User: The target is a CRISPR-associated protein from Ignavibacteria.

Target sequence, possibly a single domain: MQKFLINYTNHPSNKWSVEQTEDALQQWTGIIDFAFPVIEPEWNREELETTFNNFLEEVKEMMACEGRELESADFLVMGDFRYTYYTVNRLKEMGLLVFSHAGRRNVVETDNKTISQFKFIRFVEYF

Starting nanobody, numbered sequentially along the chain: QVQLQESGGGLVQAGGSLRLSCAASGNIESFNLMGWYRQAPGKEREFVAAINIDGVTYYADSVKGRFTISRDNAKNTVYLQMNSLKPEDTAVYYCASLNYSYWGQGTQVTVSS

This is the structural model for those sequences.
């Protein structure tokens, strides 16, 4: 079954490392970016719920234009802690697969500076 | 709205070469990440290679060093140069726009031993 990855993060897929993109393309046959919203500090559950419902409606409309069911989408979700938590729970309650990514930070010190490098390791399903 | 047309498939002996082409038409924004997948009989479709609008290339481990993906953005065409072909490369090869998951109809590549 062909599955898409909905990239709901602040990191557009065209800026992913080669390693991350190659790993994704082995699992998903499409990567579709949706901008992660700005979450205001004063927002509570109602605002988060409205924001999520709007996002979900946009995804459903896009999937319908593609002739695809929502169940063919997996989700990558990373951003504001409160909204990410809400979003992951809502999607998992619907039976959808939701991912984050895991990476390793390597720190290399030279004579003149410290270099911090992130290496993508894998996509990790939220449990 | 978006059409992808593969060409260049055929029958070739092991060790030989083929060059696949994918001509794309429609909304140009749909062609940022373009690639090739293949499907052999009785197997799932598998990733082969991809290239983005900036020319960054991505390859499956099974084809690295043998296949080269390239693109001509002026012609909206993506190419797959396949060298040192093996019988296990036998498959239908599909061109795809991976930003929107649009697919061509496929072109058959058969590598005889």
């Amino acid at each position: 079954m062909q599955k898409f990855l909905i990239n709901y993060t602040n990191h557009p897929s065209n800026k992913w490392s080669v390693e991350q993109t190659e790993d994704a393309l082995q699992q998903w046959t499409g990567i579709i970016d949706f901008a992660f919203p700005v979450i205001e500090p004063e927002w509570n559950r109602e605002e988060l719920e409205t924001t999520f419902n709007n996002f979900l409606e946009e995804v459903k409309e896009m999937m319908a234009c593609e002739g695809r069911e929502l169940e063919s989408a997996d989700f990558l979700v990373m951003g504001d802690f409160r909204y990410t938590y809400y979003t992951v729970n809502r999607l998992k309650e619907m039976g959808l697969l939701v991912f984050s990514h895991a990476g390793r930070r390597n720190v290399v010190e030279t004579d003149n500076k410290t270099i911090s490098q992130f290496k993508f390791i894998r996509f990790v399903e939220y449990f | 709205q978006v059409q992808l047309q593969e060409s260049g498939g055929g029958l070739v002996q092991a060790g030989g070469s083929l060059r696949l082409s994918c001509a794309a038409s429609g909304n140009i924004e749909s062609f940022n990440l373009m690639g090739w997948y293949r499907q052999a009989p009785g197997k799932e479709r598998e990733f082969v290679a991809a290239i983005n609008i900036d020319g960054v290339t991505y390859y499956a481990d099974s084809v690295k060093g043998r296949f080269t993906i390239s693109r001509d953005n002026a012609k909206n065409t993506v190419y797959l140069q396949m060298n040192s072909l093996k019988p296990e490369d036998t498959a239908v090869y599909y061109c795809a726009s991976l930003n929107y998951s649009y697919w061509g109809q496929g072109t058959q590549v058969t590598v005889s031993s």

Reply: Every structure and outcome here is a prediction rather than a measurement.

User: What does T57E+S101L do to the nanobody?

Reply: It ranks higher than the start and becomes the best design so far. In CDR3, Ser101 hydrogen-bonds to the target's Arg68 and Thr29 backbone, whereas Leu101 rests against target Phe4, Gly30, Ile32 and Arg68. Binder Tyr102 loses its packing against target Glu66, and position 57 stays peripheral. Covering a hydrophobic patch plausibly helps, though the two mutations aren't separated.

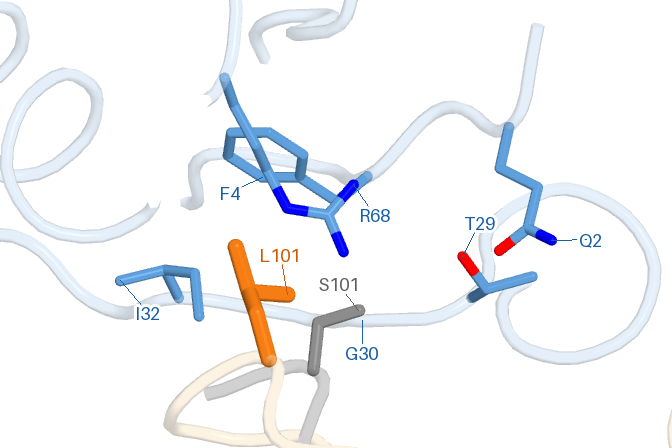
S101L near target Phe4, Ile32 and Arg68, with the old side chain gray, the new one orange and target residues blue. Only one of the repeated predictions is pictured each time, with dashes for its possible hydrogen bonds; the text follows the consensus of the predictions, so the two can differ.

User: How about N32E+Y58L?

Reply: This mutant ranks far lower. Binder Asn32 only grazes target Asn14, while Tyr58 in CDR2 lies against Val18, Thr21 and Glu22 on a target helix. The mutant can't be placed reliably, so blaming the lost ring is only an inference.

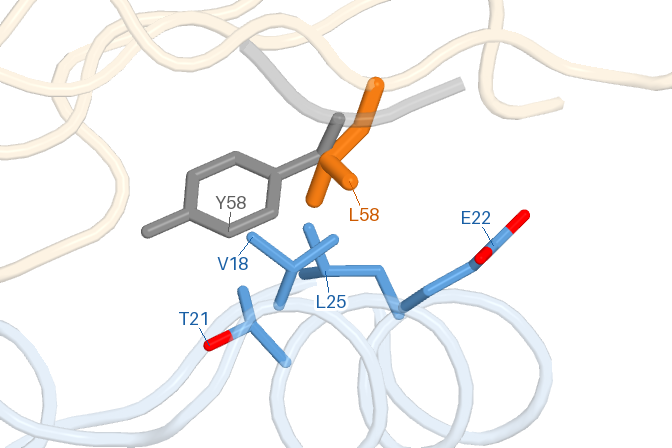
Y58L beside target Val18, Thr21 and Glu22.

User: And L98I?

Reply: It is predicted to be neutral, so Leu98 stays. Both CDR3 residues touch target Leu25 and form a backbone-to-backbone hydrogen bond with target Ile31. Isoleucine also reaches target Gly30, while binder Tyr37 loses its bond to the Leu25 backbone. A similarly sized hydrophobic residue seems acceptable.

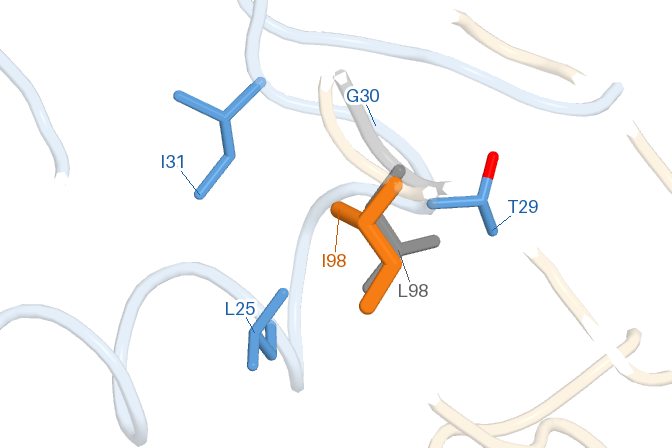
L98I among target Leu25, Gly30 and Ile31.

User: What happens with Y59E+L101R?

Reply: The pair is predicted to be very harmful. Beforehand, binder Tyr59 bonds through its backbone to target Glu22, and Leu101 covers the target's Phe4 and Ile32. No dependable complex emerges afterward. Charge may suit that patch poorly, but either mutation could be responsible.

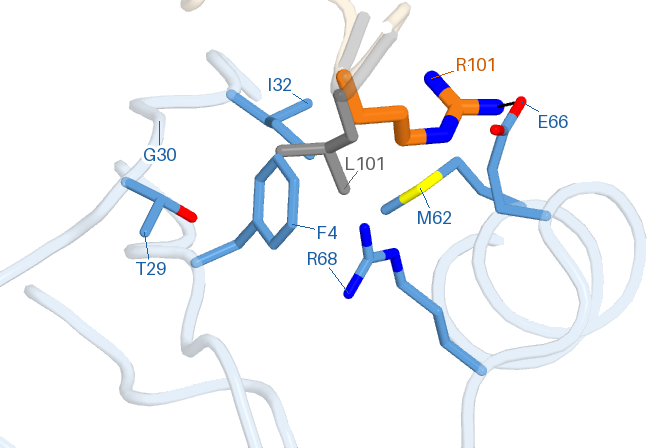
L101R near target Phe4, Ile32 and Arg68.

User: How does Y58R+Y102R fare?

Reply: It ranks far below the best design so far. The binder gives up Tyr58's ring on the target helix and Tyr102's glancing contact with target Glu66. Where the arginines would sit is uncertain, as the model finds no convincing arrangement.

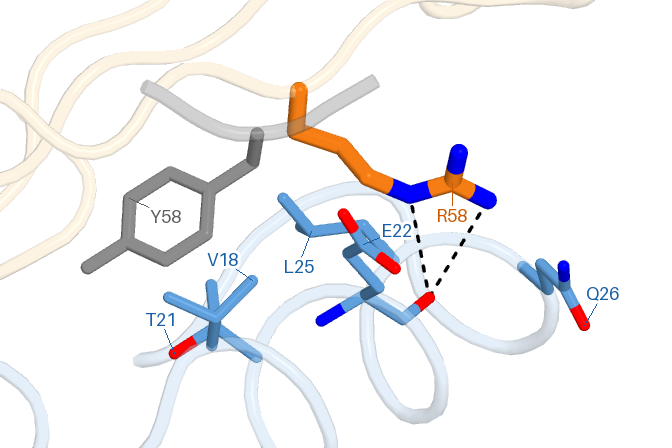
Y58R with target Val18, Thr21 and Glu22.

User: What about Y58W?

Reply: This mutation is predicted to be strongly deleterious. Tyrosine's fit against target Val18, Thr21 and Glu22 gives way to an unreliable placement. Being aromatic evidently isn't enough, and tryptophan may be too bulky.

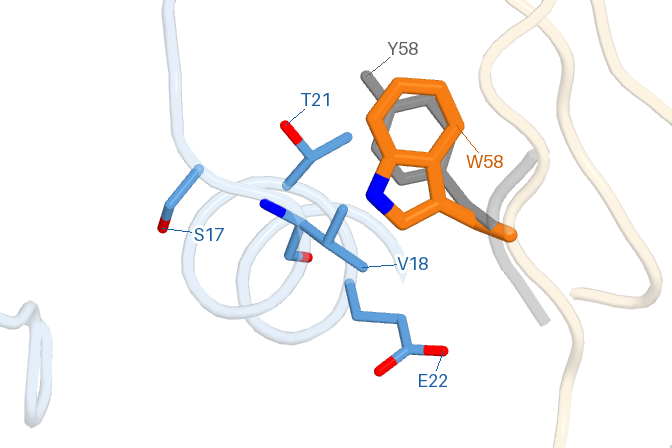
Y58W alongside target Ser17, Val18, Thr21 and Glu22.

User: And S30Y+Y59F?

Reply: The combination is predicted to be beneficial, and both mutations carry forward. Binder position 30 has no consistent target contact before or after. Phe59 keeps the bond to target Glu22, which uses the binder's backbone and needs no hydroxyl. These contacts don't explain the gain.

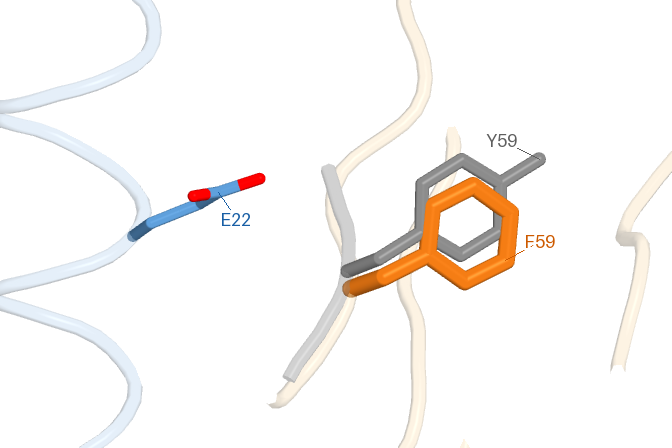
Y59F next to target Glu22.

User: What does F59Y+L101D do?

Reply: It ranks lower. Binder position 59 keeps its backbone bond. Asp101 still touches target Phe4 and forms a salt bridge with Arg68, but lacks leucine's contacts with Gly30 and Ile32. Binder Asn99 gains a hydrogen bond to the target's Ile31 backbone. The new polar contacts may not repay the lost hydrophobic cover.

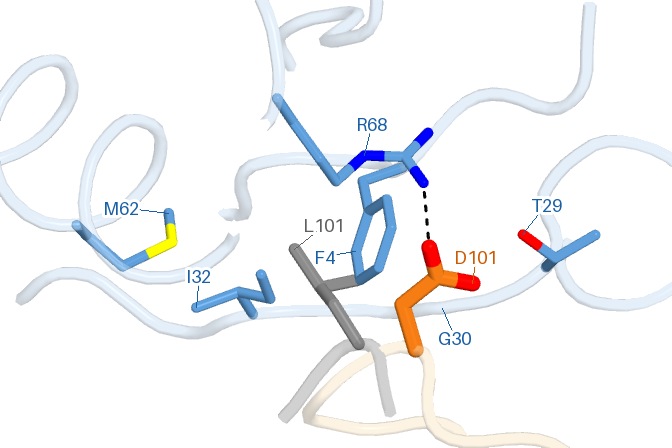
L101D near target Phe4, Gly30, Ile32 and Arg68.

User: How about A50V+Y58H?

Reply: This mutant ranks much lower. Binder Ala50 only brushes target Leu25, while Tyr58 sits against the same helix, and replacing both leaves no trustworthy complex. Histidine may cover the helix poorly, or valine may crowd it.

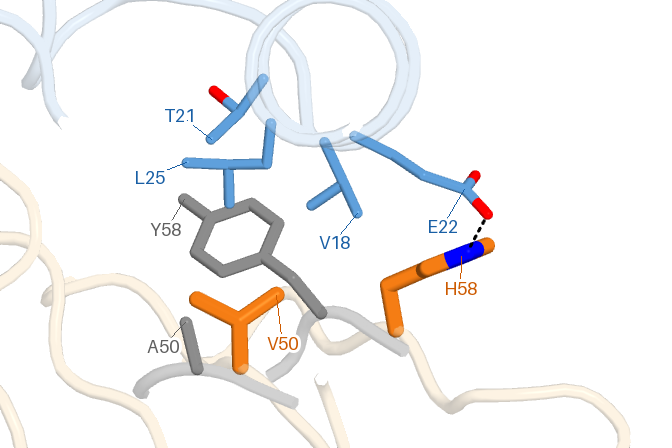
A50V+Y58H with target Val18, Thr21, Glu22 and Leu25.

User: What is the result for F59V?

Reply: It is predicted to be harmful. Val59 makes the same backbone bond to target Glu22 as Phe59, so the contacts offer no explanation. Perhaps the ring supports the nanobody's own structure around CDR2.

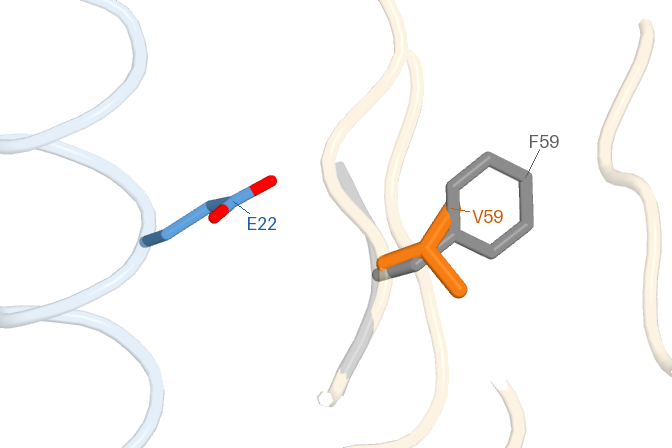
F59V beside target Glu22.

User: And Y58H+F59N?

Reply: Together they are predicted to be highly deleterious. His58 still meets target Val18, Thr21 and Glu22, Asn59 retains the backbone bond to Glu22, and binder Asn99 gains a bond to the target's Ile31 backbone. Smaller, more polar residues may pack less well despite keeping the same partners.

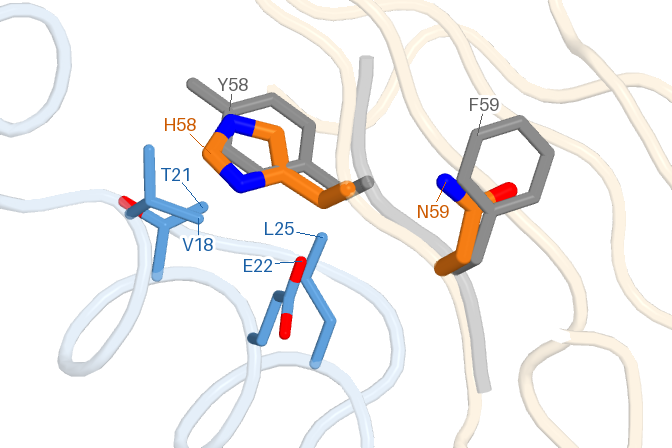
Y58H+F59N against target Val18, Thr21 and Glu22.

User: Where does L98N land?

Reply: It ranks far lower. Asn98 preserves the backbone pairing with target Ile31 and adds a hydrogen bond to the Thr29 backbone, but loses leucine's contact with target Leu25. That hydrophobic contact appears to be worth more than the added bond.

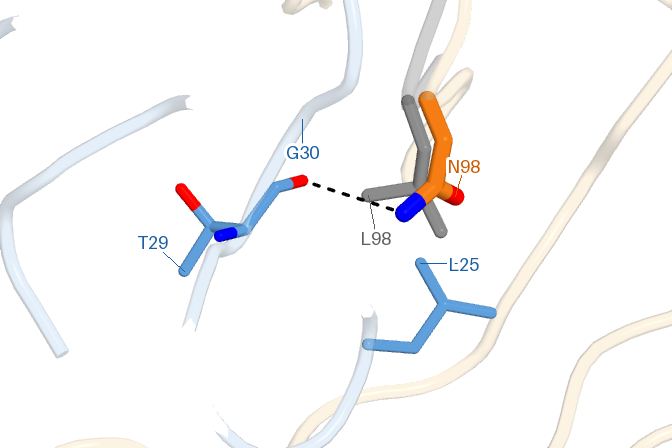
L98N near target Leu25, Thr29 and Gly30.

User: What about L98W?

Reply: Tryptophan here is predicted to be very harmful. It spreads over target Leu25, Thr29, Gly30 and Ile31, but leucine's backbone bond with Ile31 disappears. The large ring probably pushes the two backbones apart.

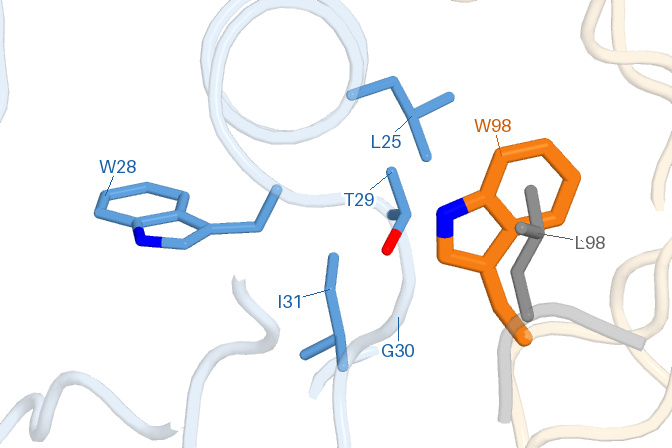
L98W among target Leu25, Thr29, Gly30 and Ile31.

User: How does Y100G fare?

Reply: It is predicted to be helpful, giving a new best design so far. Tyr100 in CDR3 only skims target Ile32 and Glu66, and Gly100 keeps just the faint Ile32 contact. With no contact gained, the cause is unclear, though glycine may let the loop settle more comfortably.

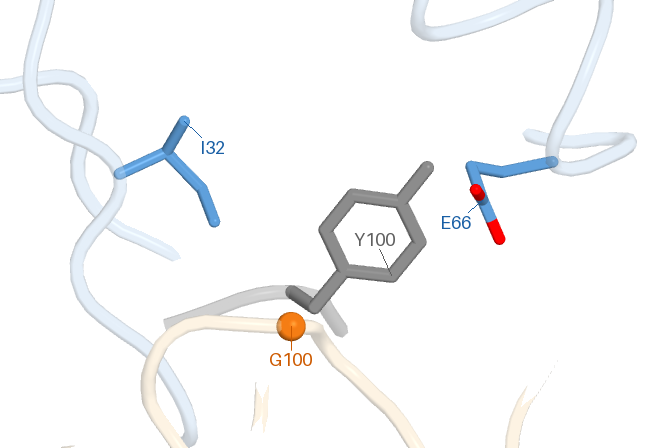
Y100G near target Ile32 and Glu66.

User: And Y58G?

Reply: This one ranks far lower. Glycine removes the side chain that lies on target Val18, Thr21 and Glu22, and the binder no longer docks convincingly in the model. That suggests Tyr58 acts as an anchor.

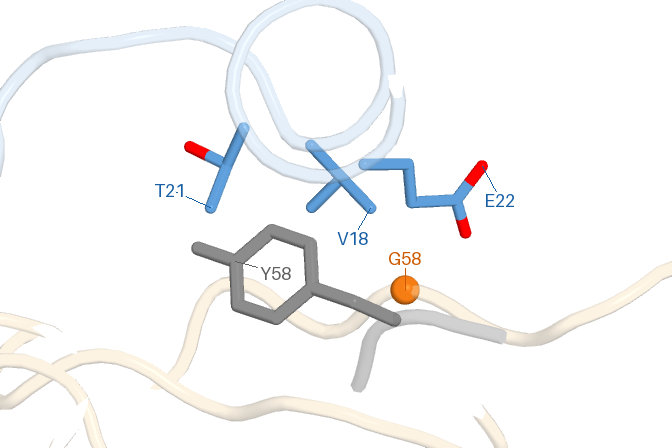
Y58G beside target Val18, Thr21 and Glu22.

User: What happens with Y58I?

Reply: It is predicted to be severely deleterious. Ile58 reaches target Thr21 and Glu22 but, unlike tyrosine, misses Val18. Binder Phe47 loses target Gln26, binder Phe59 loses its bond to Glu22, and binder Asp61 comes near that like-charged glutamate. The shorter, branched side chain seems to shift the fit along the helix.

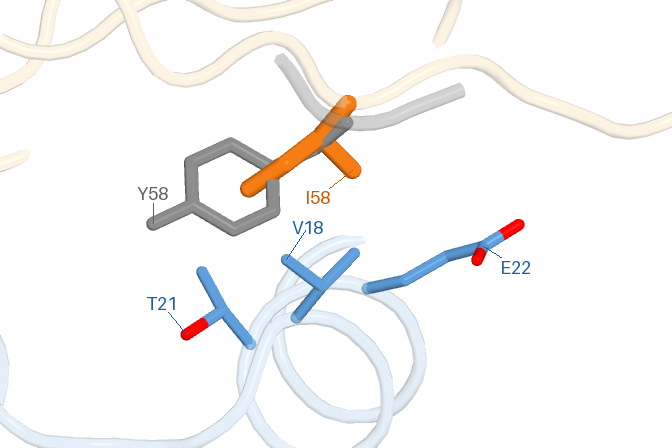
Y58I with target Val18, Thr21 and Glu22.

User: How about F59L+L101F?

Reply: The mutant ranks lower. Leu59 keeps the backbone bond to target Glu22. Phe101 retains target Phe4, Ile32 and Arg68, trades Gly30 for Met62 and Glu66, and bonds through its backbone to Arg68. Binder Trp103 also picks up target Gln2. Given F59V, losing the ring at 59 could be the cost, but Phe101 may contribute.

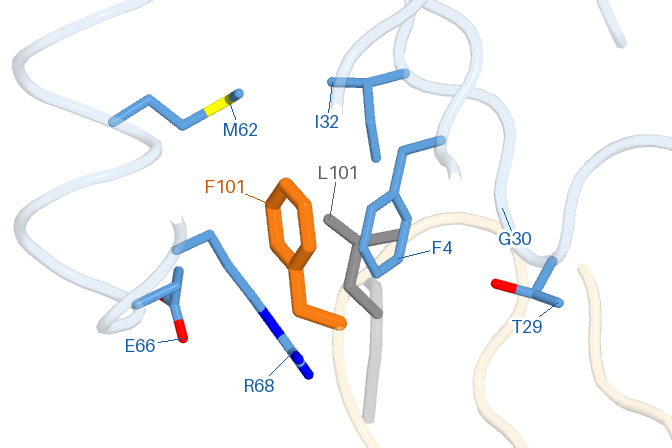
L101F among target Phe4, Ile32, Met62, Glu66 and Arg68.

User: What does F59Y do?

Reply: It is predicted to be harmless, with no clear gain, so Phe59 stays. The backbone bond to target Glu22 persists with either ring. This hints that S30Y mattered in the earlier gain and L101D in the earlier loss, although those mutants lacked Gly100.

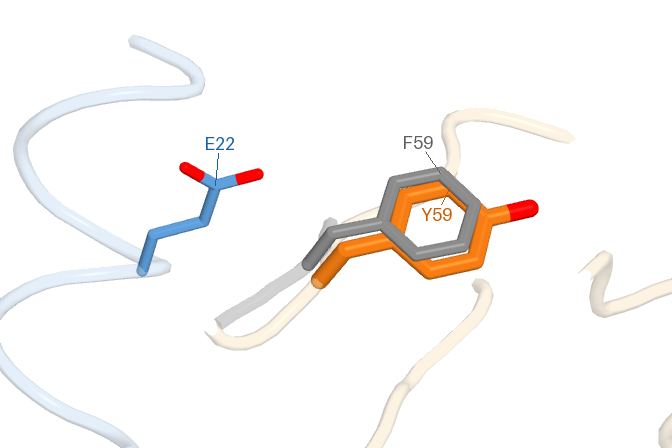
F59Y next to target Glu22.

User: Which design is best overall?

Reply: The one carrying S30Y+T57E+Y59F+Y100G+S101L. It ranks far higher than the start, and its interface is predicted with confidence.

Its sequence: QVQLQESGGGLVQAGGSLRLSCAASGNIEYFNLMGWYRQAPGKEREFVAAINIDGVEYFADSVKGRFTISRDNAKNTVYLQMNSLKPEDTAVYYCASLNGLYWGQGTQVTVSS

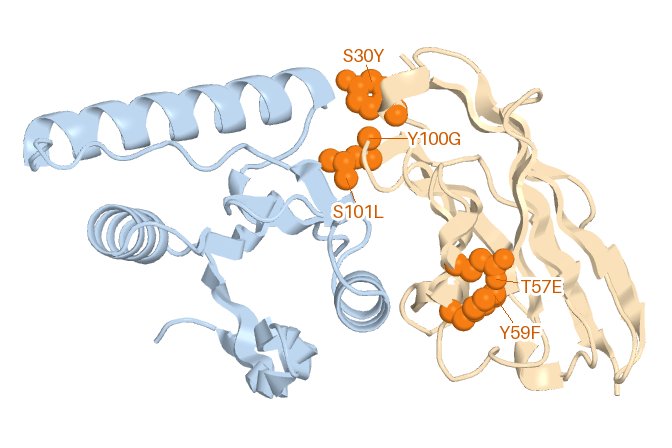
The whole final complex, with the target pale blue, the binder pale orange and side chains that differ from the start as orange spheres.

User: What does this target want from a binder?

Reply: Along the target helix, the predictions favor binder Tyr58 against Val18, Thr21 and Glu22. Target Glu22 also takes a salt bridge from binder Lys64 and a backbone bond from position 59, where phenylalanine or tyrosine is preferred. Binder Leu33, Phe47 and Leu98 gather around target Leu25, while framework Tyr37 and Trp103 meet the target loop at Thr29. Of those five, only position 98 is varied, and it suits a medium hydrophobic residue, leucine or isoleucine, that preserves backbone pairing with target Ile31.

Further along CDR3, the predictions favor glycine over tyrosine at 100 and, less certainly, leucine at 101 over the target's Phe4 and Ile32. They argue against replacing Tyr58, putting a polar or bulky residue at 98, or dropping the ring at 59. Charge at 101 also looks unfavorable, though that evidence comes only from paired mutations.